The starting design is a nanobody modelled against a MarR family winged helix-turn-helix transcriptional regulator from Streptomycetaceae. All structures and binding effects described here come from computation, not experiment.

Target sequence: MYDRGKGSSSPFEQTVHLLSAAGRAADALLAARLEFRGMSPAHLSVLSTLARLGPHARPDLVAGIDGGAVDTAQTLDDLVAAGLVQSLFVQVGGRHEVLTLTSSGQLALEILHSDESAVQDDLLVSLTRGERTQLNSLLRRVCAAAARSGSAGSAPRRAADWVLTRERRTEWAVEREGAGGAAGAPGVAGERSEDVAGRDGGGAPAGS

Starting nanobody, numbered sequentially along the chain: EVQLVESGGGLVQAGGSLRLSCVASGISIRNSLLAWYRQPPGNERDWVATILGGNTFYADSVKGRFTVSRDNAKNTLYLQMNSLEPEDTATYYCWDGSHRIWGQGTLVTVSS

Predicted starting complex, target first:
């Protein structure tokens, strides 16, 4: 039973309720969008975790995914059956199943990330780029506080850890694109901006 | 009654083509996660192809030769198989992951 108070417009009294409502709305929009593909947010979470953290033993993957419920195991079986995740057996102190993302699974994840981005754009349509940046910064601080308050393995702690781990993957992807893209000169101001290849005594034809 | 029924299998010469159909009854496949599998004689089921919304994915062994498609109006999943090889001999199954059901299978035999 809520006591909303007579000044129901107070932002500080309603912050936890706004966070909860915004989270439910985001979850519902994502679930609805993924449903057109026969997928759920749980399927996306499994694929994302394998892309981020690499191969997993089945029990570790089930325990580590937010929600940690019985349906995570079924979600994983769906992905194996769809050819997006594969099961390999390794001999390390006994026979163990290891789950990994297939090449098809990597491509599917890119498509599902596009769906996720569309949900984000819809949800945040009225915010400027600067406001979105500030919102992200504030939400990361809230997630960090939630992680400190939760018990290890609790739902709030797992959710916060997943968000923070996702940020590391994003930073890696940006660094990789900068390093591998045609994003510019070799990074030293002394290099010519024109198409002159560096010379190494023999006029190596490699354009840099 | 909810079921998937495959058809279109048969005997074909190497290099030939077949088109398999999987007709769904009692459910709609419109927004389903759908796949084809095959089980060679004496072996386990192998993944062949998957439809994820408007996108398709293929096992390396069939890429470029097989095409999966869906006709929502006919509630039917298809597998077009071209340039068939004897190693493609198998019972082919369709799978609806959203409803978690399998078809009964259709046999494809590719002779050399």
């Amino acid at each position: 039973m809520y006591d909303r108070g007579k000044g129901s417009s107070s932002p500080f009294e309603q912050t936890v309720h706004l966070l909860s409502a915004a989270g439910r709305a985001a979850d519902a929009l994502l679930a609805a969008r993924l449903e057109f593909r026969g997928m759920s947010p749980a399927h996306l979470s499994v694929l994302s975790t394998l892309a981020r953290l690499g191969p997993h033993a089945r029990p570790d993957l089930v325990a580590g995914i937010d929600g940690g419920a019985v349906d995570t195991a079924q979600t994983l079986d769906d992905l194996v059956a769809a050819g997006l995740v594969q099961s390999l057996f390794v001999q390390v102190g006994g026979r163990h199943e290891v789950l990994t993302l297939t090449s098809s699974g990597q491509l599917a994840l890119e498509i599902l990330h596009s769906d996720e981005s569309a949900v984000q754009d819809d949800l945040l349509v009225s915010l400027t780029r600067g406001e979105r940046t500030q919102l992200n910064s504030l939400l990361r601080r809230v997630c960090a506080a939630a992680a400190r308050s939760g018990s290890a393995g609790s739902a709030p702690r797992r959710a916060a850890d997943w968000v923070l781990t996702r940020e590391r993957r994003t930073e890696w992807a940006v660094e990789r694109e900068g390093a591998g893209g045609a994003a510019g000169a070799p990074g030293v101001a002394g290099e010519r901006s024109e198409d002159v290849a560096g010379r190494d005594g023999g006029g190596a034809p490699a354009g840099s | 009654e909810v079921q998937l029924v495959e058809s279109g299998g048969g005997l074909v010469q190497a290099g030939g083509s077949l088109r398999l159909s999987c007709v769904a009854s009692g459910i709609s496949i419109r927004n389903s996660l759908l796949a084809w599998y095959r089980q060679p004689p004496g072996n386990e089921r192998d993944w062949v192809a998957t439809i994820l919304g408007g996108n398709t994915f293929y096992a390396d062994s069939v890429k470029g030769r097989f095409t999966v498609s869906r006709d929502n109006a006919k509630n039917t999943l298809y597998l077009q198989m071209n340039s068939l090889e004897p190693e493609d001999t198998a019972t082919y199954y369709c799978w609806d992951g959203s409803h978690r059901i399998w078809g009964q299978g259709t046999l494809v035999t590719v002779s050399s």

The nanobody's CDR1 and CDR2 meet the target's F36–M39 stretch, where a helix gives way to a loop. Binder N31 rests on target F36 and pairs backbone to backbone with G38, while binder L33 covers target G38 and A82. Binder L52 lies against target R37, M39 and A108, and binder N55 hydrogen-bonds to R37. Beside them, binder F57 sits on a helical face made of target S104, L107, A108 and I111.

Binder Y37 and W47, from the framework, join T50 in hydrogen-bonding to the target backbone at A81 and A82. In CDR3, W95 covers target D78, A81 and A82, and R100 forms a salt bridge with D78. This design is the first baseline, and every mutation below is made in the binder.

Y58N is predicted to leave binding about the same. Both side chains only graze target S104, so although the pose shifts, the ring seems to contribute little. The baseline keeps Y58.

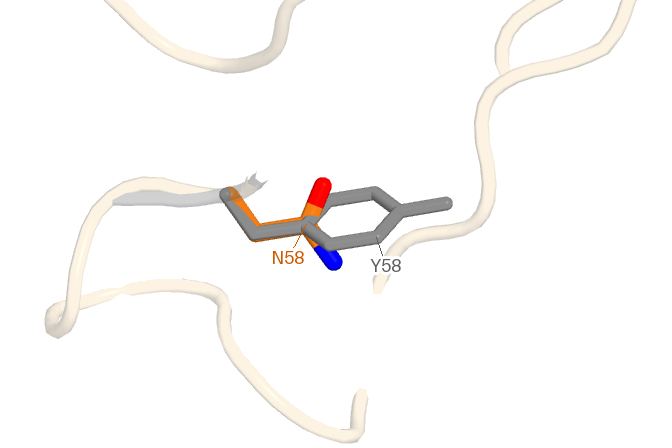
Y58N, with the old binder laid onto the new pose and no target residue near enough to draw; close-ups show old side chains in gray, new ones in orange and target residues in blue. These views use one predicted model apiece and draw its polar contacts as dashes; the text follows the consensus of the predictions, so the two can differ.

L52H is predicted to weaken binding sharply, and the mutant has no reliable pose. Leucine fits among target R37, M39 and A108, a largely nonpolar niche that probably accommodates a flat, polar imidazole poorly.

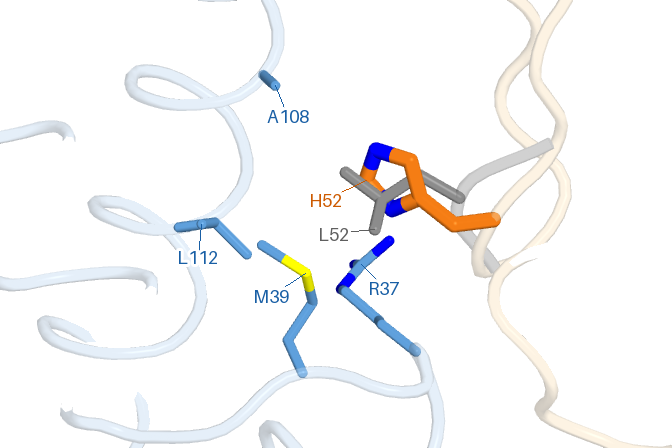
L52H placed on the baseline pose, near target R37, M39, A108 and L112.

With R30K, predicted binding is essentially unchanged. Neither residue holds a lasting contact with the target, and the charge is conserved. The pose moves and binder R100 gains a hydrogen bond to target Q74, without evident benefit, so R30 stays.

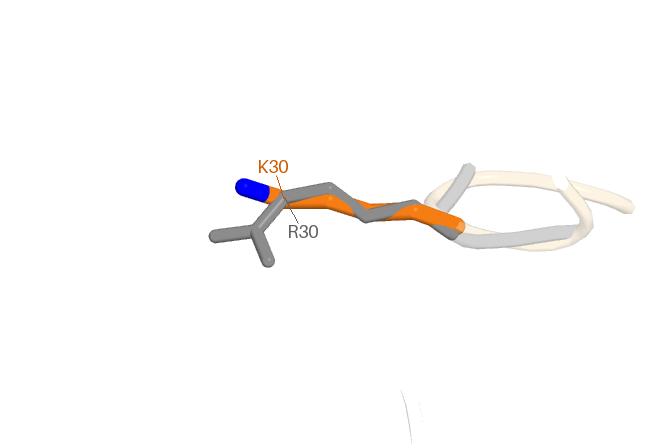
R30K, with the old binder overlaid on the new pose and no target residue within drawing range.

The pair N31D+F57W is predicted to weaken binding. The nanobody docks differently: D31 trades target F36 and G38 for V92 and G93, while W57 leaves the helical face for target P55, L88, V98 and T100. Either the new charge or the larger ring could be disfavoring the original site.

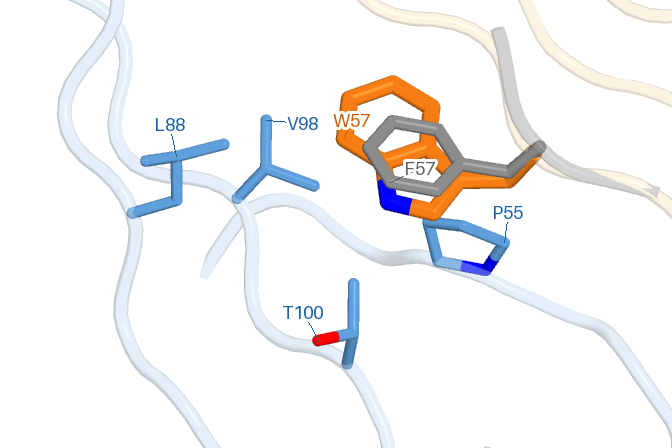
F57W beside target P55, L88, V98 and T100, with the old binder overlaid on the new pose.

L33I+R100K is predicted to weaken binding greatly, leaving no dependable pose. Both swaps look conservative, but isoleucine branches closer to the backbone than the leucine covering target G38 and A82. Lysine, meanwhile, offers target D78 fewer hydrogen-bond donors than arginine. Their separate effects are unknown.

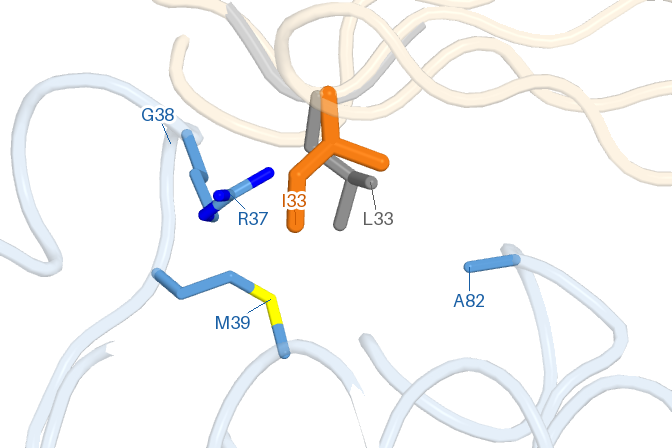
L33I placed on the baseline pose, near target R37, G38, M39 and A82.

For R30S+N55F, the prediction is weaker binding. Position 30 still has no stable contact. F55 keeps target I111 and reaches G190, E191 and R192 in the target's glycine-rich tail, but cannot make asparagine's hydrogen bond to R37. That loss may outweigh both the added packing and a new bond from binder S98 to the target's G38 backbone in the shifted pose.

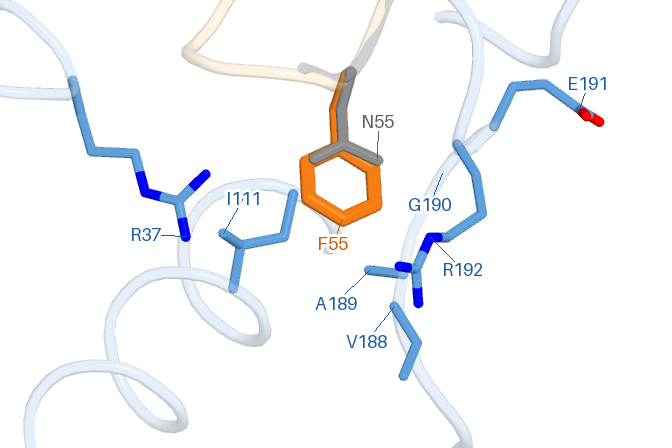
N55F with target R37, I111 and V188–R192, the old binder overlaid on the new pose.

S32A+S98E is predicted to weaken binding severely, and no trustworthy pose emerges. Binder S32 only brushes target R37 and G38, and S98 only brushes G38. Such light contacts do not explain the result, though losing a hydroxyl or placing an acid by the loop could matter.

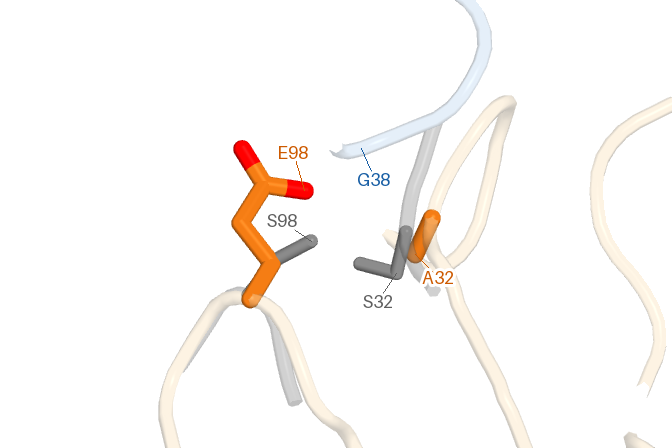
S32A+S98E placed on the baseline pose, near target G38.

N55D is predicted to strengthen binding. Aspartate is nearly the same shape as asparagine and still lies against target I111, but its negative charge turns the hydrogen bond with target R37 into a salt bridge. That pairing likely accounts for the gain, even though the pose shifts and binder L52 loses touch with target A108. This mutant becomes the baseline.

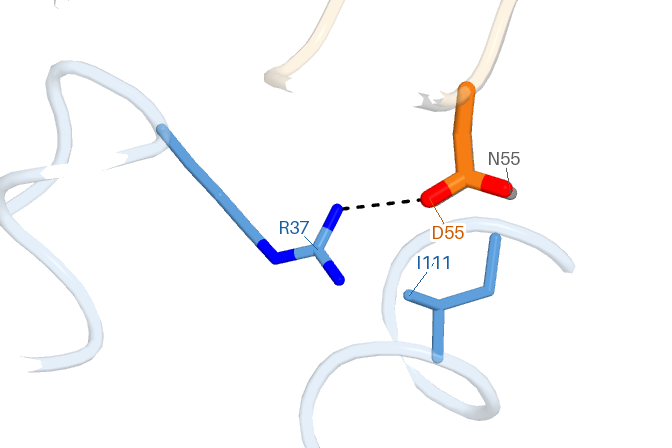
N55D with target R37 and I111, the old binder overlaid on the new pose.

On this background, L52E+R100P is predicted to weaken binding drastically, with no reliable pose. Baseline L52 nestles against target R37 and M39 and makes a backbone hydrogen bond with R37, and glutamate puts a charge in that niche. Proline cannot reproduce R100's salt bridge to target D78, and it constrains the CDR3 backbone.

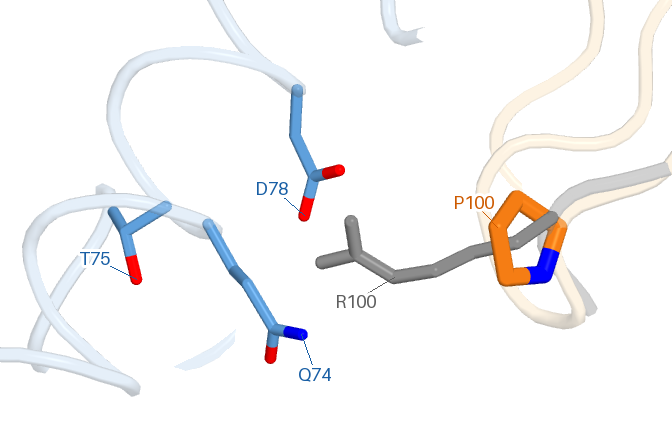
R100P placed on the baseline pose, near target Q74, T75 and D78.

G53S+G97Q is also predicted to weaken binding greatly, and the nanobody finds no convincing placement. Binder G53 skims target F36 and R37, while G97 skims D78. Side chains here might crowd the target or disturb loop shapes that rely on glycine, but the pair does not reveal which position matters.

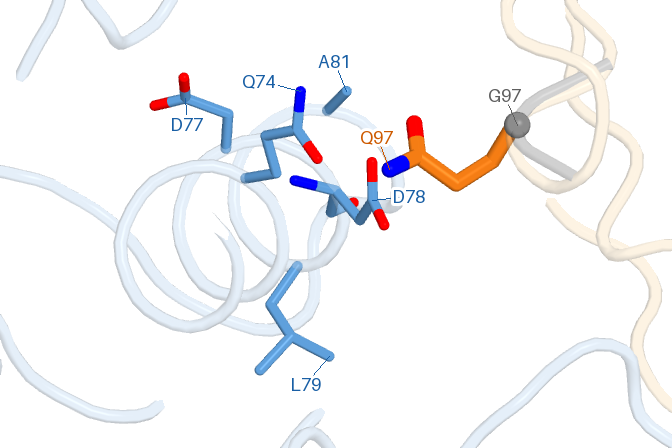
G97Q placed on the baseline pose, near target Q74, D77, D78, L79 and A81.

L52E alone is predicted to weaken binding sharply, again without a dependable pose. It is therefore sufficient for a large loss even with R100 intact. An acid near target R37 might look attractive, but together with L52H, this suggests the position needs nonpolar packing against M39 and the arginine's hydrocarbon stem.

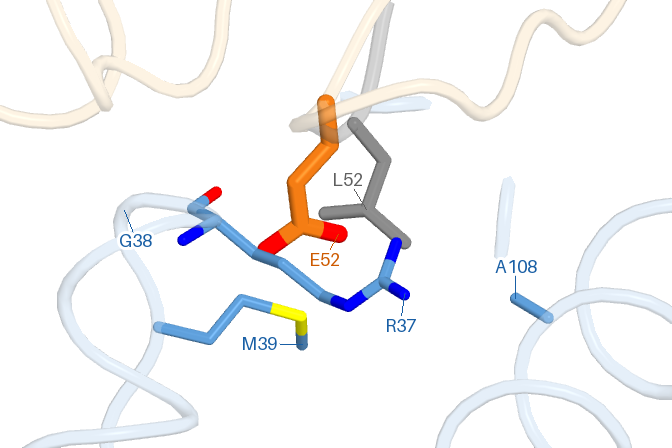
L52E placed on the baseline pose, near target R37, G38, M39 and A108.

Combining G53L+D55E is predicted to weaken binding. L53 now leans on target R37, while E55 keeps target I111 but loses the salt bridge. Glutamate's extra carbon may misplace the charge, or leucine may obstruct the pairing. Either way, keeping an acid does not guarantee keeping the interaction.

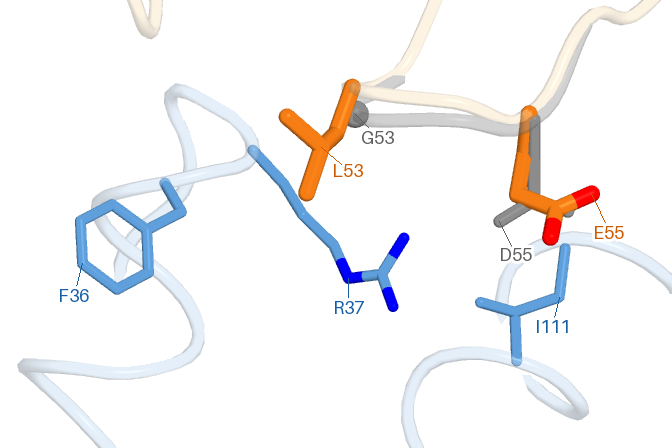
G53L+D55E with target F36, R37 and I111.

A59Q makes no appreciable difference to predicted binding. Neither side chain engages the target consistently, so the baseline retains alanine.

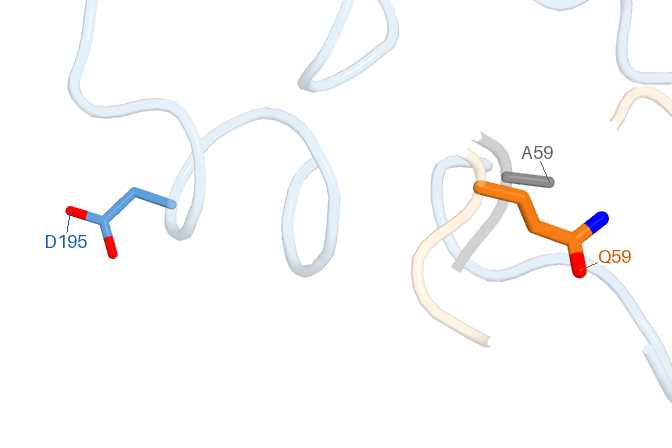
A59Q with target D195.

D55R is predicted to weaken binding by a large margin. Arginine still touches target I111, but the salt bridge is gone and a positive charge now sits near target R37, probably repelling it. Binder L52 loses its backbone hydrogen bond with R37, and F57 loses I111. Renewed L52 packing on target A108 and a new bond from binder Y37 to the target's V80 backbone do not compensate.

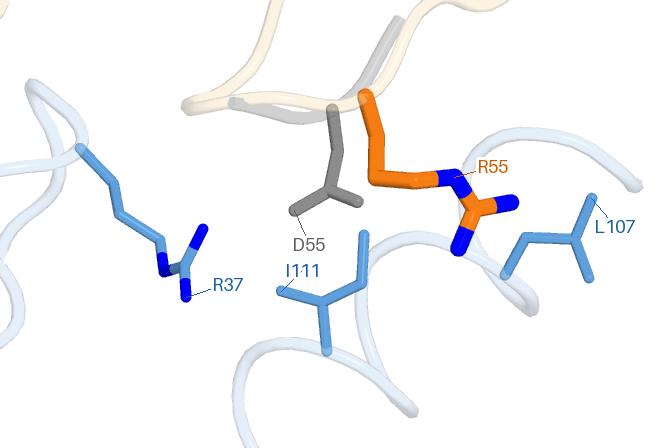
D55R with target R37, L107 and I111.

R100H is predicted to keep binding roughly level. In a shifted pose, histidine still rests on target Q74 and replaces the salt bridge to D78 with a hydrogen bond. A polar partner for D78 may thus be enough, though the baseline keeps arginine.

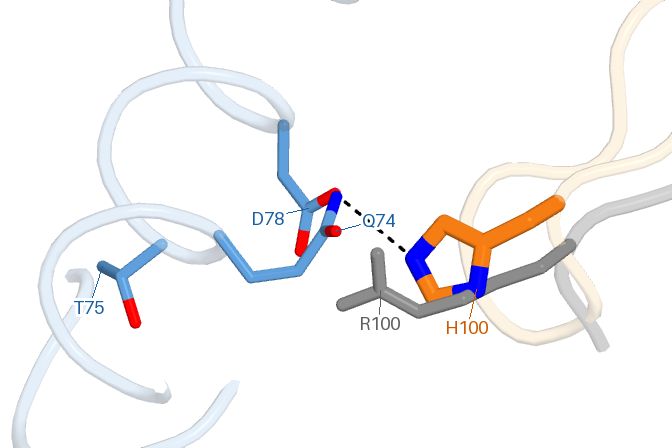
R100H with target Q74, T75 and D78.

S98K+H99R is predicted to strengthen binding. Neither new CDR3 side chain holds a steady target contact, and position 98 gives up its slight touch on G38. Binder Y37 gains a hydrogen bond to the target's V80 backbone, but that also appeared with D55R, so the contacts do not fully explain the gain. Added positive charge might complement the target's acidic surface around D78. Both mutations are carried forward, and neither can be credited alone.

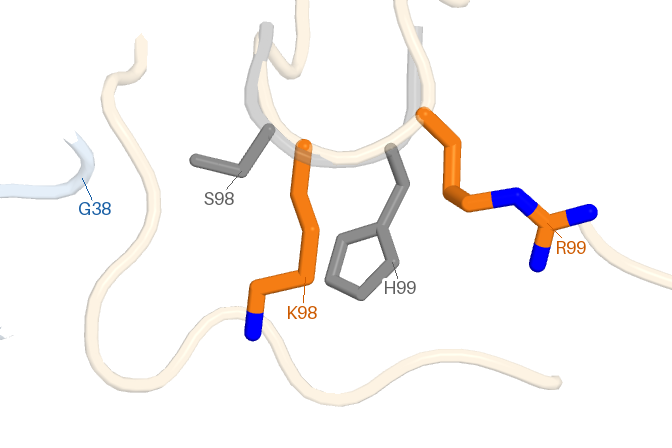
S98K+H99R with target G38.

The best design overall carries N55D+S98K+H99R. It has a confidently modelled interface and is predicted to bind much more strongly than the start.

Final sequence: EVQLVESGGGLVQAGGSLRLSCVASGISIRNSLLAWYRQPPGNERDWVATILGGDTFYADSVKGRFTVSRDNAKNTLYLQMNSLEPEDTATYYCWDGKRRIWGQGTLVTVSS

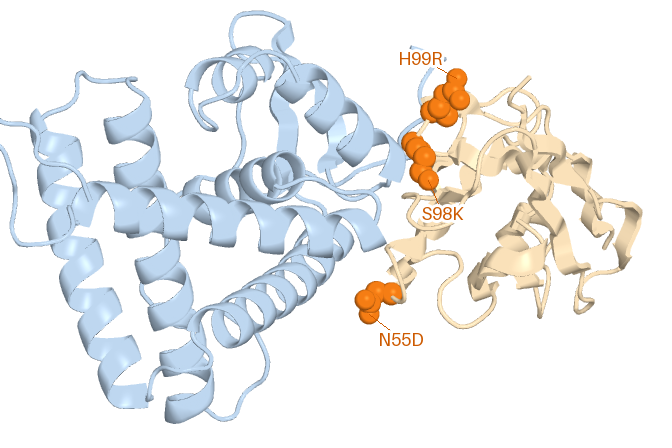
The whole final complex, with the target in pale blue, the binder in pale orange and side chains that differ from the start as orange spheres.

Against this target, the predictions favor a short acid at binder position 55 to pair with target R37, and leucine at 52 to pack against R37 and M39. Binder F57 supplies an aromatic ring for the target's S104–I111 helical face, while N31 and L33 hold the F36–G38 stretch. Binder Y37, W47 and T50 provide hydrogen bonds to the target backbone at V80–A82, with W95 packing alongside, although these four were never varied. Position 100 suits arginine or histidine as a partner for target D78, and the basic pair K98 and R99 is favored together.

The predictions argue against histidine or glutamate at binder position 52 and a positive charge at 55. More tentatively, because the evidence comes from paired mutations, they disfavor longer or aromatic side chains at 55, replacing the glycines at 53 and 97, and the combinations N31D+F57W, L33I+R100K and S32A+S98E. Binder positions 30, 58 and 59 tolerate the single swaps tried but show no predicted gain.